# Mutating a nanobody against a TXK-like tyrosine-protein kinase

Target, a TXK-like tyrosine-protein kinase from Euteleostomi (possibly a single domain): MTRYVLDNQYTSSMGSRFPVKWSPPEVLHFNKFSNKSDVWSFGMLMWEVFSEGKTPFENRSNLEVVEEVTQGGRLYRPHRASAHIYNIMYRCWHERPHGRPSFSELLQIIRLITEEETDT

Starting nanobody: QVQLVESGGGLVQAGDSLRLSCAASGRLSSILYFGWFRQAPGKERERVASINARTGSTDYADSVKGRFTISRDNAKRTLYLQMNTLKPEDTAVYYCAASDYRLKRYWGQGTQVTVSS

Computed backbone of the complex, before any changes:
Amino acid sequence: MTRYVLDNQYTSSMGSRFPVKWSPPEVLHFNKFSNKSDVWSFGMLMWEVFSEGKTPFENRSNLEVVEEVTQGGRLYRPHRASAHIYNIMYRCWHERPHGRPSFSELLQIIRLITEEETDT
Amino acid sequence: QVQLVESGGGLVQAGDSLRLSCAASGRLSSILYFGWFRQAPGKERERVASINARTGSTDYADSVKGRFTISRDNAKRTLYLQMNTLKPEDTAVYYCAASDYRLKRYWGQGTQVTVSS
Repeated sequence: MTRYVLDNQYTSSMGSRFPVKWSPPEVLHFNKFSNKSDVWSFGMLMWEVFSEGKTPFENRSNLEVVEEVTQGGRLYRPHRASAHIYNIMYRCWHERPHGRPSFSELLQIIRLITEEETDT
Repeated sequence: QVQLVESGGGLVQAGDSLRLSCAASGRLSSILYFGWFRQAPGKERERVASINARTGSTDYADSVKGRFTISRDNAKRTLYLQMNTLKPEDTAVYYCAASDYRLKRYWGQGTQVTVSS
């Protein structure tokens, strides 16, 4: 569990600091965890890596993030990410879990990108 | 500050259809998601369907996809669950639910649906 030190963080019925900024809508609203909610969080990790460690939704409160994400708002493309890399992380943030790639699909996509980088 | 009241449950035969309603009252403008959940005896409460109050996007549990449809009538402040081709395994207490921008959850009292073979 990532530790949060924020005064506007929800204390949910679970009584712990919840990683709101890394969570998909179905987890935020109804605690519906799945492999596809993990895919969303993987997309957030990709964004952090290509942002050289920036915090997602920097300067936004957790309440603002809940509203923004629920309305379809998403993180911008990091300068270090190509359009192709950004498309991958963006697909991880599809509102509906079944619309997100599986980890198997993500692995295939990443392998193809790696092969393209070395093949020419 | 949000109240949800379900109706429309009952005893039906396998293959029948049933429509559940949920009357919502209170401060609905703060609600971001509505949903239907169900709980069979001895089992955990599970999500059946949800609808995004901001975008209208819907999602369904695999077990009901293609048979159940969630919808809203904003003017009547009512959430619906149309249940077609009912099966004995759909037998449960069905709950209307809502989640607001602070992630506070509101639940109805539940309505029993019993599907006999």

Residues are numbered sequentially along each chain, not by an antibody scheme. The site on the target included a largely nonpolar patch formed by Pro25, Leu28, His29 and Phe30, a helical stretch from Leu63 to Gln71, and the charged loop residues Glu95 and Arg96.

The nanobody engaged this site with all three binding loops. CDR1 lay against target His29, Phe30, Val66 and Thr70, CDR2 reached Glu67, Thr70, Gln71 and Glu95, and CDR3 covered the region around Leu28 and His29. No experimental data underlie the structures or binding outcomes described here; all are computed predictions.

## 1. Tyr33Ile

In the starting design, Tyr33 of CDR1 rested against target Pro25, His29, Phe30 and Thr70 and formed a hydrogen bond with Glu95. With isoleucine in its place, the nanobody was predicted to bind far worse. No reliable bound structure emerged, so the cause is uncertain, but a short, β-branched side chain may have fitted this surface poorly. The starting design remained the current lead.

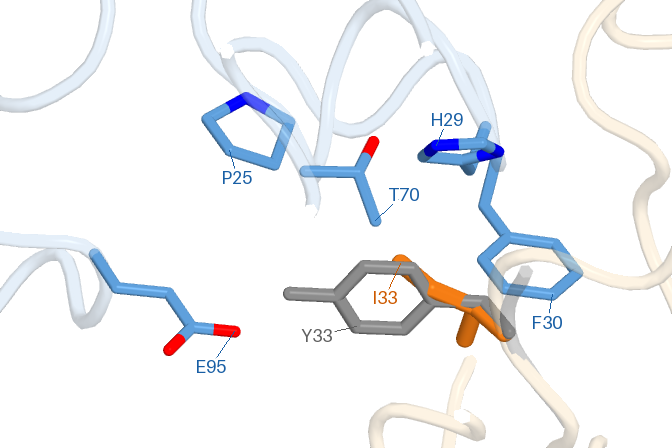
Tyr33Ile laid onto the earlier pose near target Pro25, His29, Phe30, Thr70 and Glu95, with the old side chain gray, the new one orange and target residues blue. Throughout, dashed lines are the polar contacts of just the one model drawn; only those that persist from model to model count as bonds in the text.

## 2. Gly35Lys

Gly35, also in CDR1, only grazed target Phe30. The lysine design was predicted to bind much worse and could not be placed on the target with confidence. Glycine has no side chain, and a long, charged one probably found little room beside the phenyl ring.

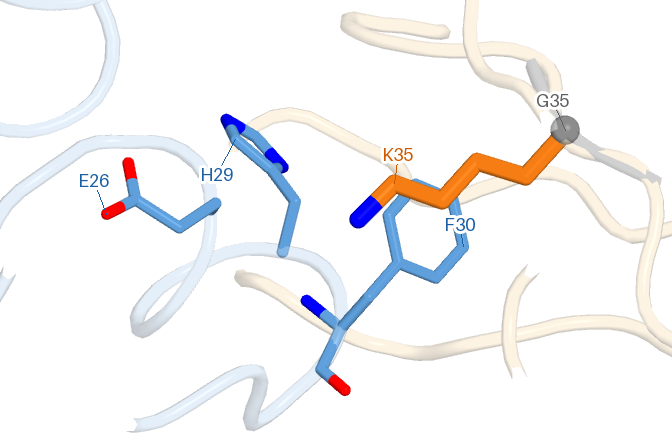
Gly35Lys laid onto the earlier pose, beside target Glu26, His29 and Phe30.

## 3. Ser57Thr + Thr58Asp

In CDR2, Ser57 made marginal contact with target Glu95 and Arg96, and Thr58 with Arg96. The double mutant was predicted to bind far better and became the current lead.

Thr57 now lay against both target residues and hydrogen-bonded to Glu95. Asp58 formed a salt bridge with Arg96, plus a hydrogen bond through its own backbone. Elsewhere, binder Arg105 lost its hydrogen bond to the backbone of target Leu28. A better polar match to the charged loop probably explains the gain, although this design alone cannot divide the credit between the mutations.

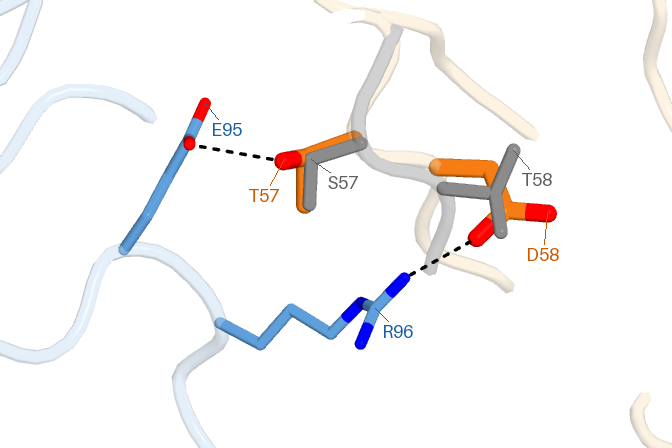
Ser57Thr + Thr58Asp with target Glu95 and Arg96.

## 4. Phe34Ile

Phe34 of CDR1 had only glancing contact with target Phe30. This design was predicted to bind worse than the current lead. Isoleucine touched Phe30 just as lightly, and binder Arg105 regained its bond to the target's Leu28 backbone, so the contacts do not explain the loss. Phe34 may have supported the loop from within the nanobody.

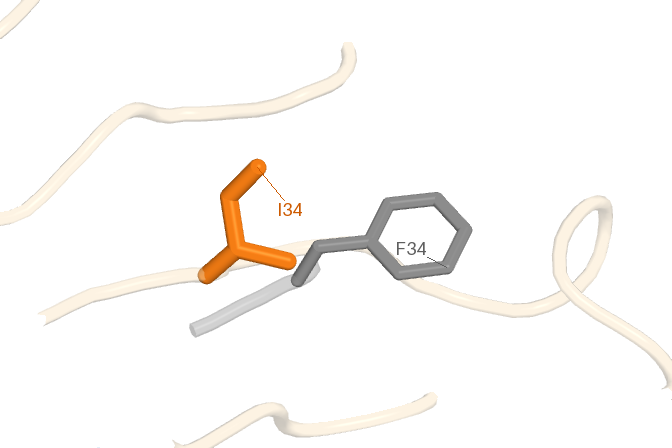
Phe34Ile, with no target residue near enough to be drawn.

## 5. Asp58Ala

Binder Asp58 held target Arg96 through a salt bridge and a backbone hydrogen bond. Trimming it to alanine gave a design predicted to bind worse. The backbone bond survived while the salt bridge disappeared, which suggests that the carboxylate made a contribution of its own.

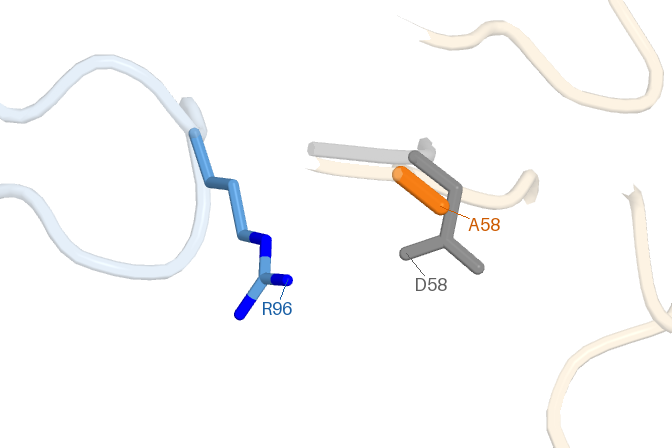
Asp58Ala beside target Arg96.

## 6. Leu103Pro

Leu103 of CDR3 nestled against target Leu28, His29 and Val66. With proline there, the nanobody was predicted to bind far worse. The new residue scarcely reached any of the three. Lost hydrophobic packing is a likely cause, and the ring of proline may also have constrained the loop backbone unfavorably.

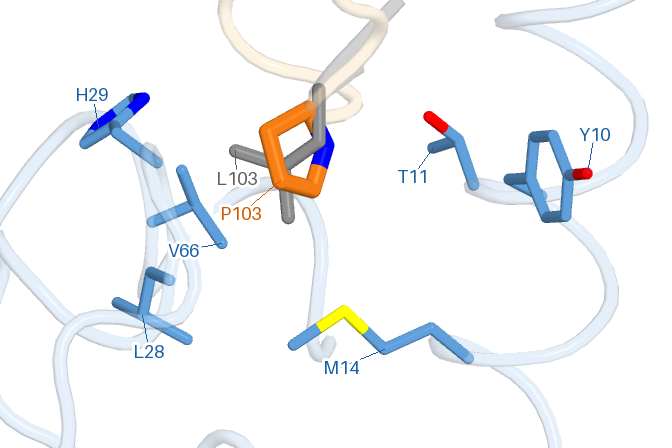
Leu103Pro among target residues including Leu28, His29 and Val66.

## 7. Ser99Gly

Ser99 of CDR3 sat against target His29 and hydrogen-bonded to it. The glycine design was predicted to bind much worse, and its position on the target was left uncertain. Removing the side chain presumably cost the interaction with His29, and glycine may have made the loop more flexible as well.

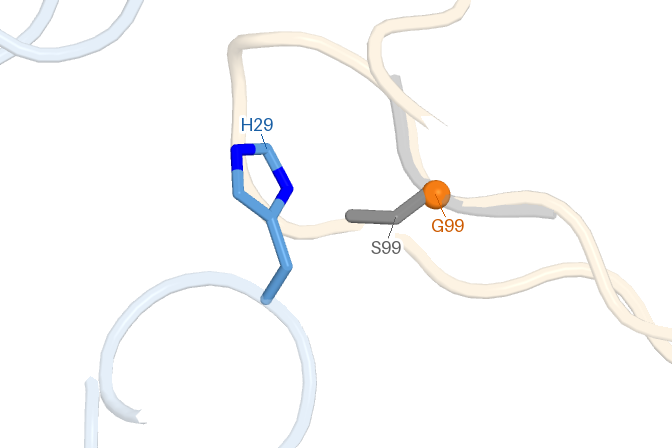
Ser99Gly laid onto the earlier pose, next to target His29.

## 8. Asp58Ile

The current lead still paired Asp58 of CDR2 with target Arg96. Substituting isoleucine produced a nanobody predicted to bind worse. Ile58 merely brushed Arg96, making neither the salt bridge nor the backbone hydrogen bond. As with alanine, a nonpolar side chain appeared to be a poor substitute for a negative charge opposite the arginine.

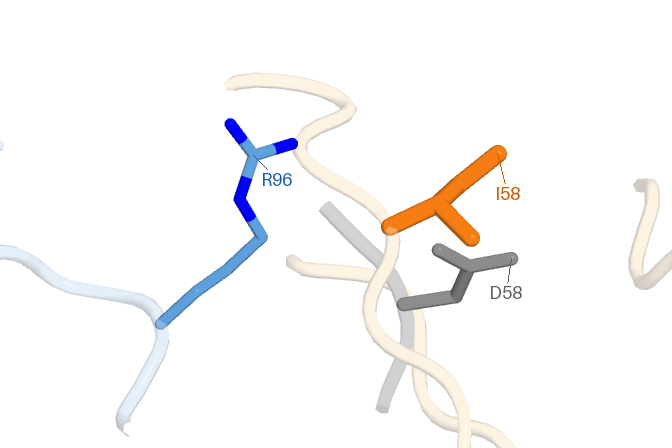
Asp58Ile beside target Arg96.

## 9. Arg105Glu

Arg105 of CDR3 hydrogen-bonded to target Asn31 and to the backbone of His29. The charge-reversed design was predicted to bind better and took over as the current lead.

Glu105 lay against target Phe30, as did binder Ala97 and Trp107. Meanwhile, binder Tyr33 lost its contact with Phe30 and its hydrogen bond to Glu95, and binder Asn52 no longer packed against Glu95, though it kept its hydrogen bond. Closer enclosure of the Phe30 ring may have outweighed these losses. Glu105 made no salt bridge, so the role of its charge was unclear.

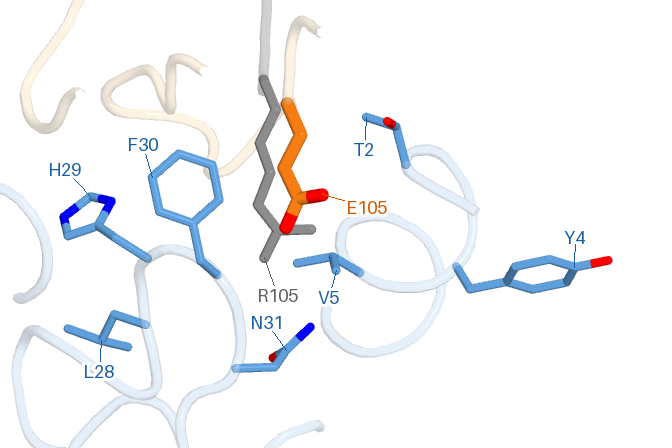
Arg105Glu with target residues including Leu28, His29, Phe30 and Asn31.

## 10. Tyr33Ser + Asn52Lys

Binder Tyr33 now contacted target Pro25, His29 and Thr70, while Asn52 of CDR2 hydrogen-bonded to Glu95 and the Thr70 backbone. Changing both gave a design predicted to bind far worse, with no dependable model of the complex. Serine may have left a gap, and lysine may have been too long to reproduce the bonds of asparagine, but the two effects cannot be separated.

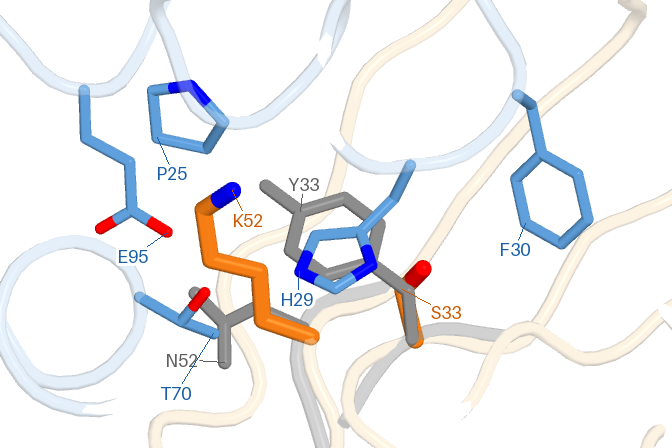
Tyr33Ser + Asn52Lys laid onto the earlier pose, with target Pro25, His29, Phe30, Thr70 and Glu95.

## 11. Tyr33Met

The ring of binder Tyr33 still leaned on target Pro25, His29 and Thr70. With methionine at this position, the nanobody was predicted to bind better, making it the current lead.

Met33 packed against His29 and Phe30. Unlike isoleucine, methionine is unbranched and flexible, which may have let it follow the surface of these two rings. The background also differed from that of design 1: tyrosine had already lost its hydrogen bond to Glu95, so replacing it probably cost less.

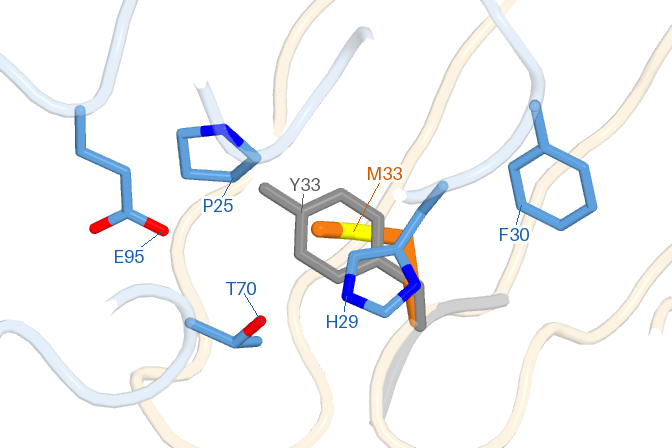
Tyr33Met with target Pro25, His29, Phe30, Thr70 and Glu95.

## 12. Met33Arg

Binder Met33 presented a nonpolar side chain to target His29 and Phe30. The arginine design was predicted to bind much worse and yielded no trustworthy bound arrangement. Arginine is also flexible, but its larger, charged end was probably costly to bury against this patch.

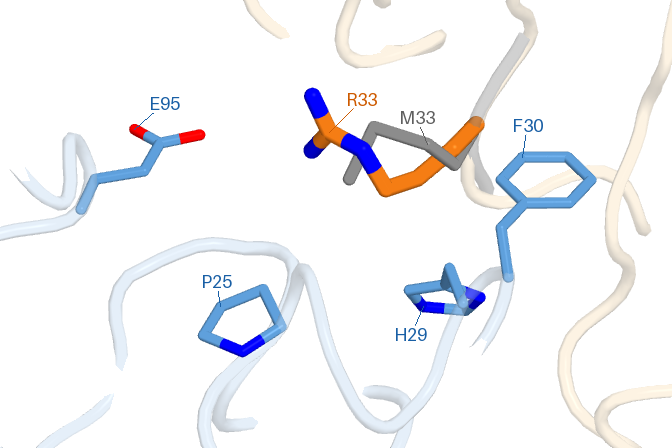
Met33Arg laid onto the earlier pose, near target Pro25, His29, Phe30 and Glu95.

## 13. Leu103Met

In the current lead, Leu103 of CDR3 touched target Arg3, Leu28 and Val66. The methionine design was predicted to bind about equally well, and leucine was retained. Met103 kept the contacts with Leu28 and Val66 but not Arg3, suggesting that the two hydrophobic partners mattered most and that either side chain could serve them.

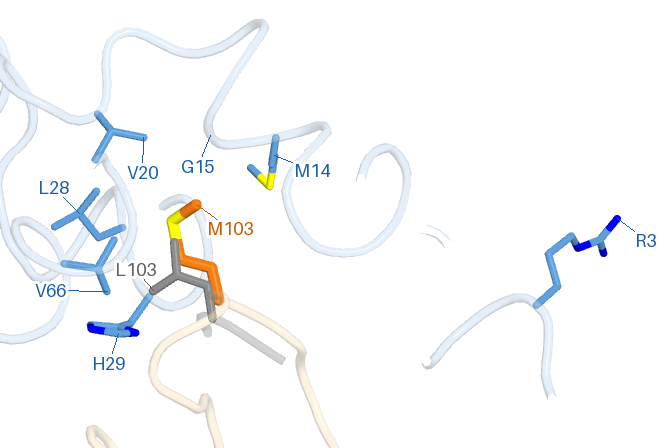
Leu103Met with target residues including Arg3, Leu28, His29 and Val66.

## 14. Glu105Asp

Glu105 of CDR3 lay alongside target Phe30. Shortened by one methylene group, it gave a design predicted to bind far worse.

Asp105 formed a salt bridge with target Arg3 instead, and the nanobody shifted on the site. Binder Leu32, Thr55 and Trp107 lost their packing against target Val66, Glu95 and Phe30, respectively. Since the charge was unchanged, side-chain length seems to have mattered, and the new ion pair apparently could not repay losses across the interface.

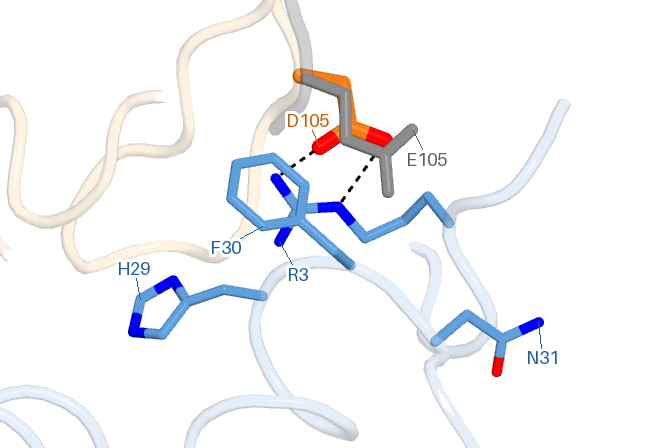
Glu105Asp with target Arg3, His29, Phe30 and Asn31.

## 15. Leu103Trp

Binder Leu103 remained in contact with target Arg3, Leu28 and Val66. Tryptophan here produced a nanobody predicted to bind much worse.

The indole reached target Val20, Leu28, Asn62, Leu63 and Val66, and binder Asn52 regained packing against Glu95. However, binder Thr55 lost its packing against Glu95, and Trp107 its packing against Phe30. The bulky ring may have disturbed the fit elsewhere even as it broadened its own contacts.

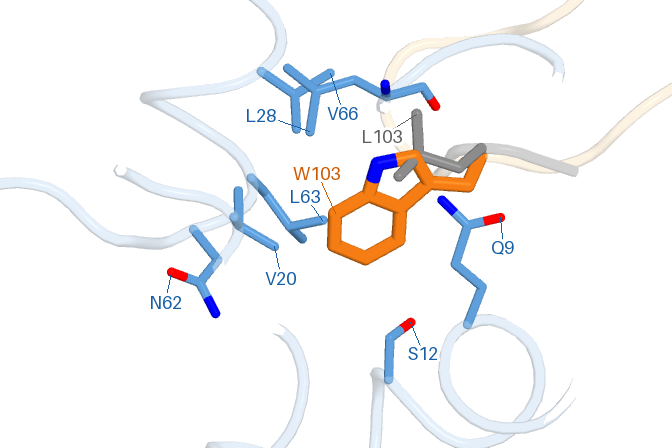
Leu103Trp with target residues including Val20, Leu28, Asn62, Leu63 and Val66.

## 16. Met33Phe

Met33 of CDR1 spanned target His29 and Phe30. The phenylalanine design was predicted to bind worse, so methionine stayed. Phe33 contacted Pro25, His29 and Thr70, just as tyrosine had before methionine replaced it. In this background, a rigid ring seemed less able to reach Phe30.

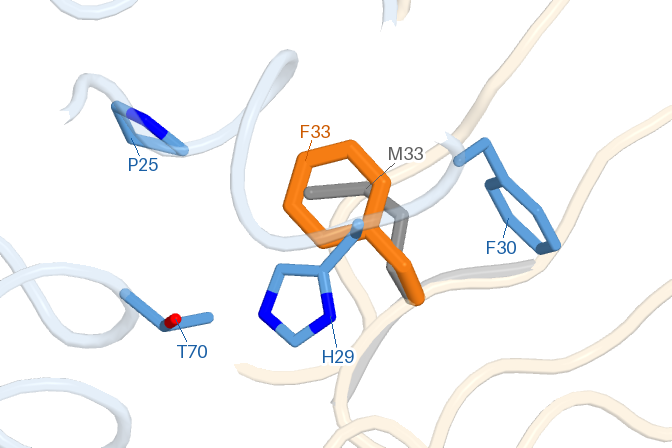
Met33Phe with target Pro25, His29, Phe30 and Thr70.

## The resulting nanobody

Design 11 was the best overall, carrying Tyr33Met + Ser57Thr + Thr58Asp + Arg105Glu. It was predicted to bind far better than the starting nanobody, and its interface was modelled with confidence.

Final sequence: QVQLVESGGGLVQAGDSLRLSCAASGRLSSILMFGWFRQAPGKERERVASINARTGTDDYADSVKGRFTISRDNAKRTLYLQMNTLKPEDTAVYYCAASDYRLKEYWGQGTQVTVSS

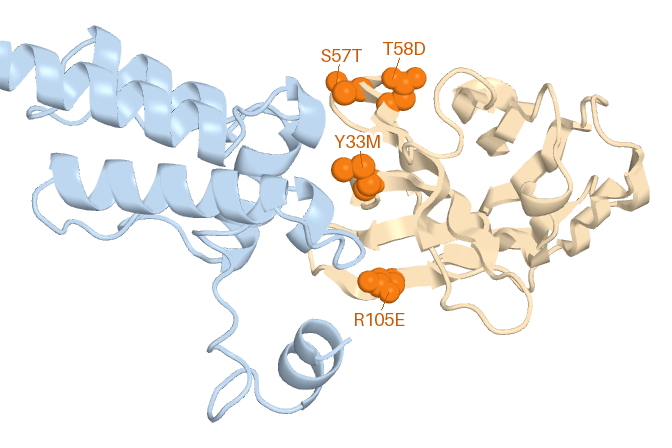
The whole final complex, with the target pale blue, the binder pale orange and the side chains that differ from the start as orange spheres.

## What the target wants from a binder

The predictions favor a close fit around target His29 and Phe30. At binder position 33, flexible, nonpolar methionine did best, ahead of aromatic rings, while isoleucine and arginine fared very poorly. Serine at 99 supplied a hydrogen bond to His29. Glutamate at 105, preferred over arginine and strongly over aspartate, joined binder Phe37, Ala97 and Trp107 around Phe30. Nearby, target Leu28 and Val66 were best matched by a medium-sized hydrophobic residue at 103, either leucine or methionine.

At target Glu95 and Arg96, the predictions favor polar partners in CDR2. Asn52, Thr55 and Thr57 hydrogen-bonded to Glu95, although none was tested alone, and aspartate at 58 outperformed nonpolar residues opposite Arg96.

The same predictions argue against lysine in place of Gly35, glycine at 99, proline or tryptophan at 103, and isoleucine in place of Phe34. They also disfavor gaining a salt bridge or a larger contact surface at one position when the price is lost packing elsewhere in the interface.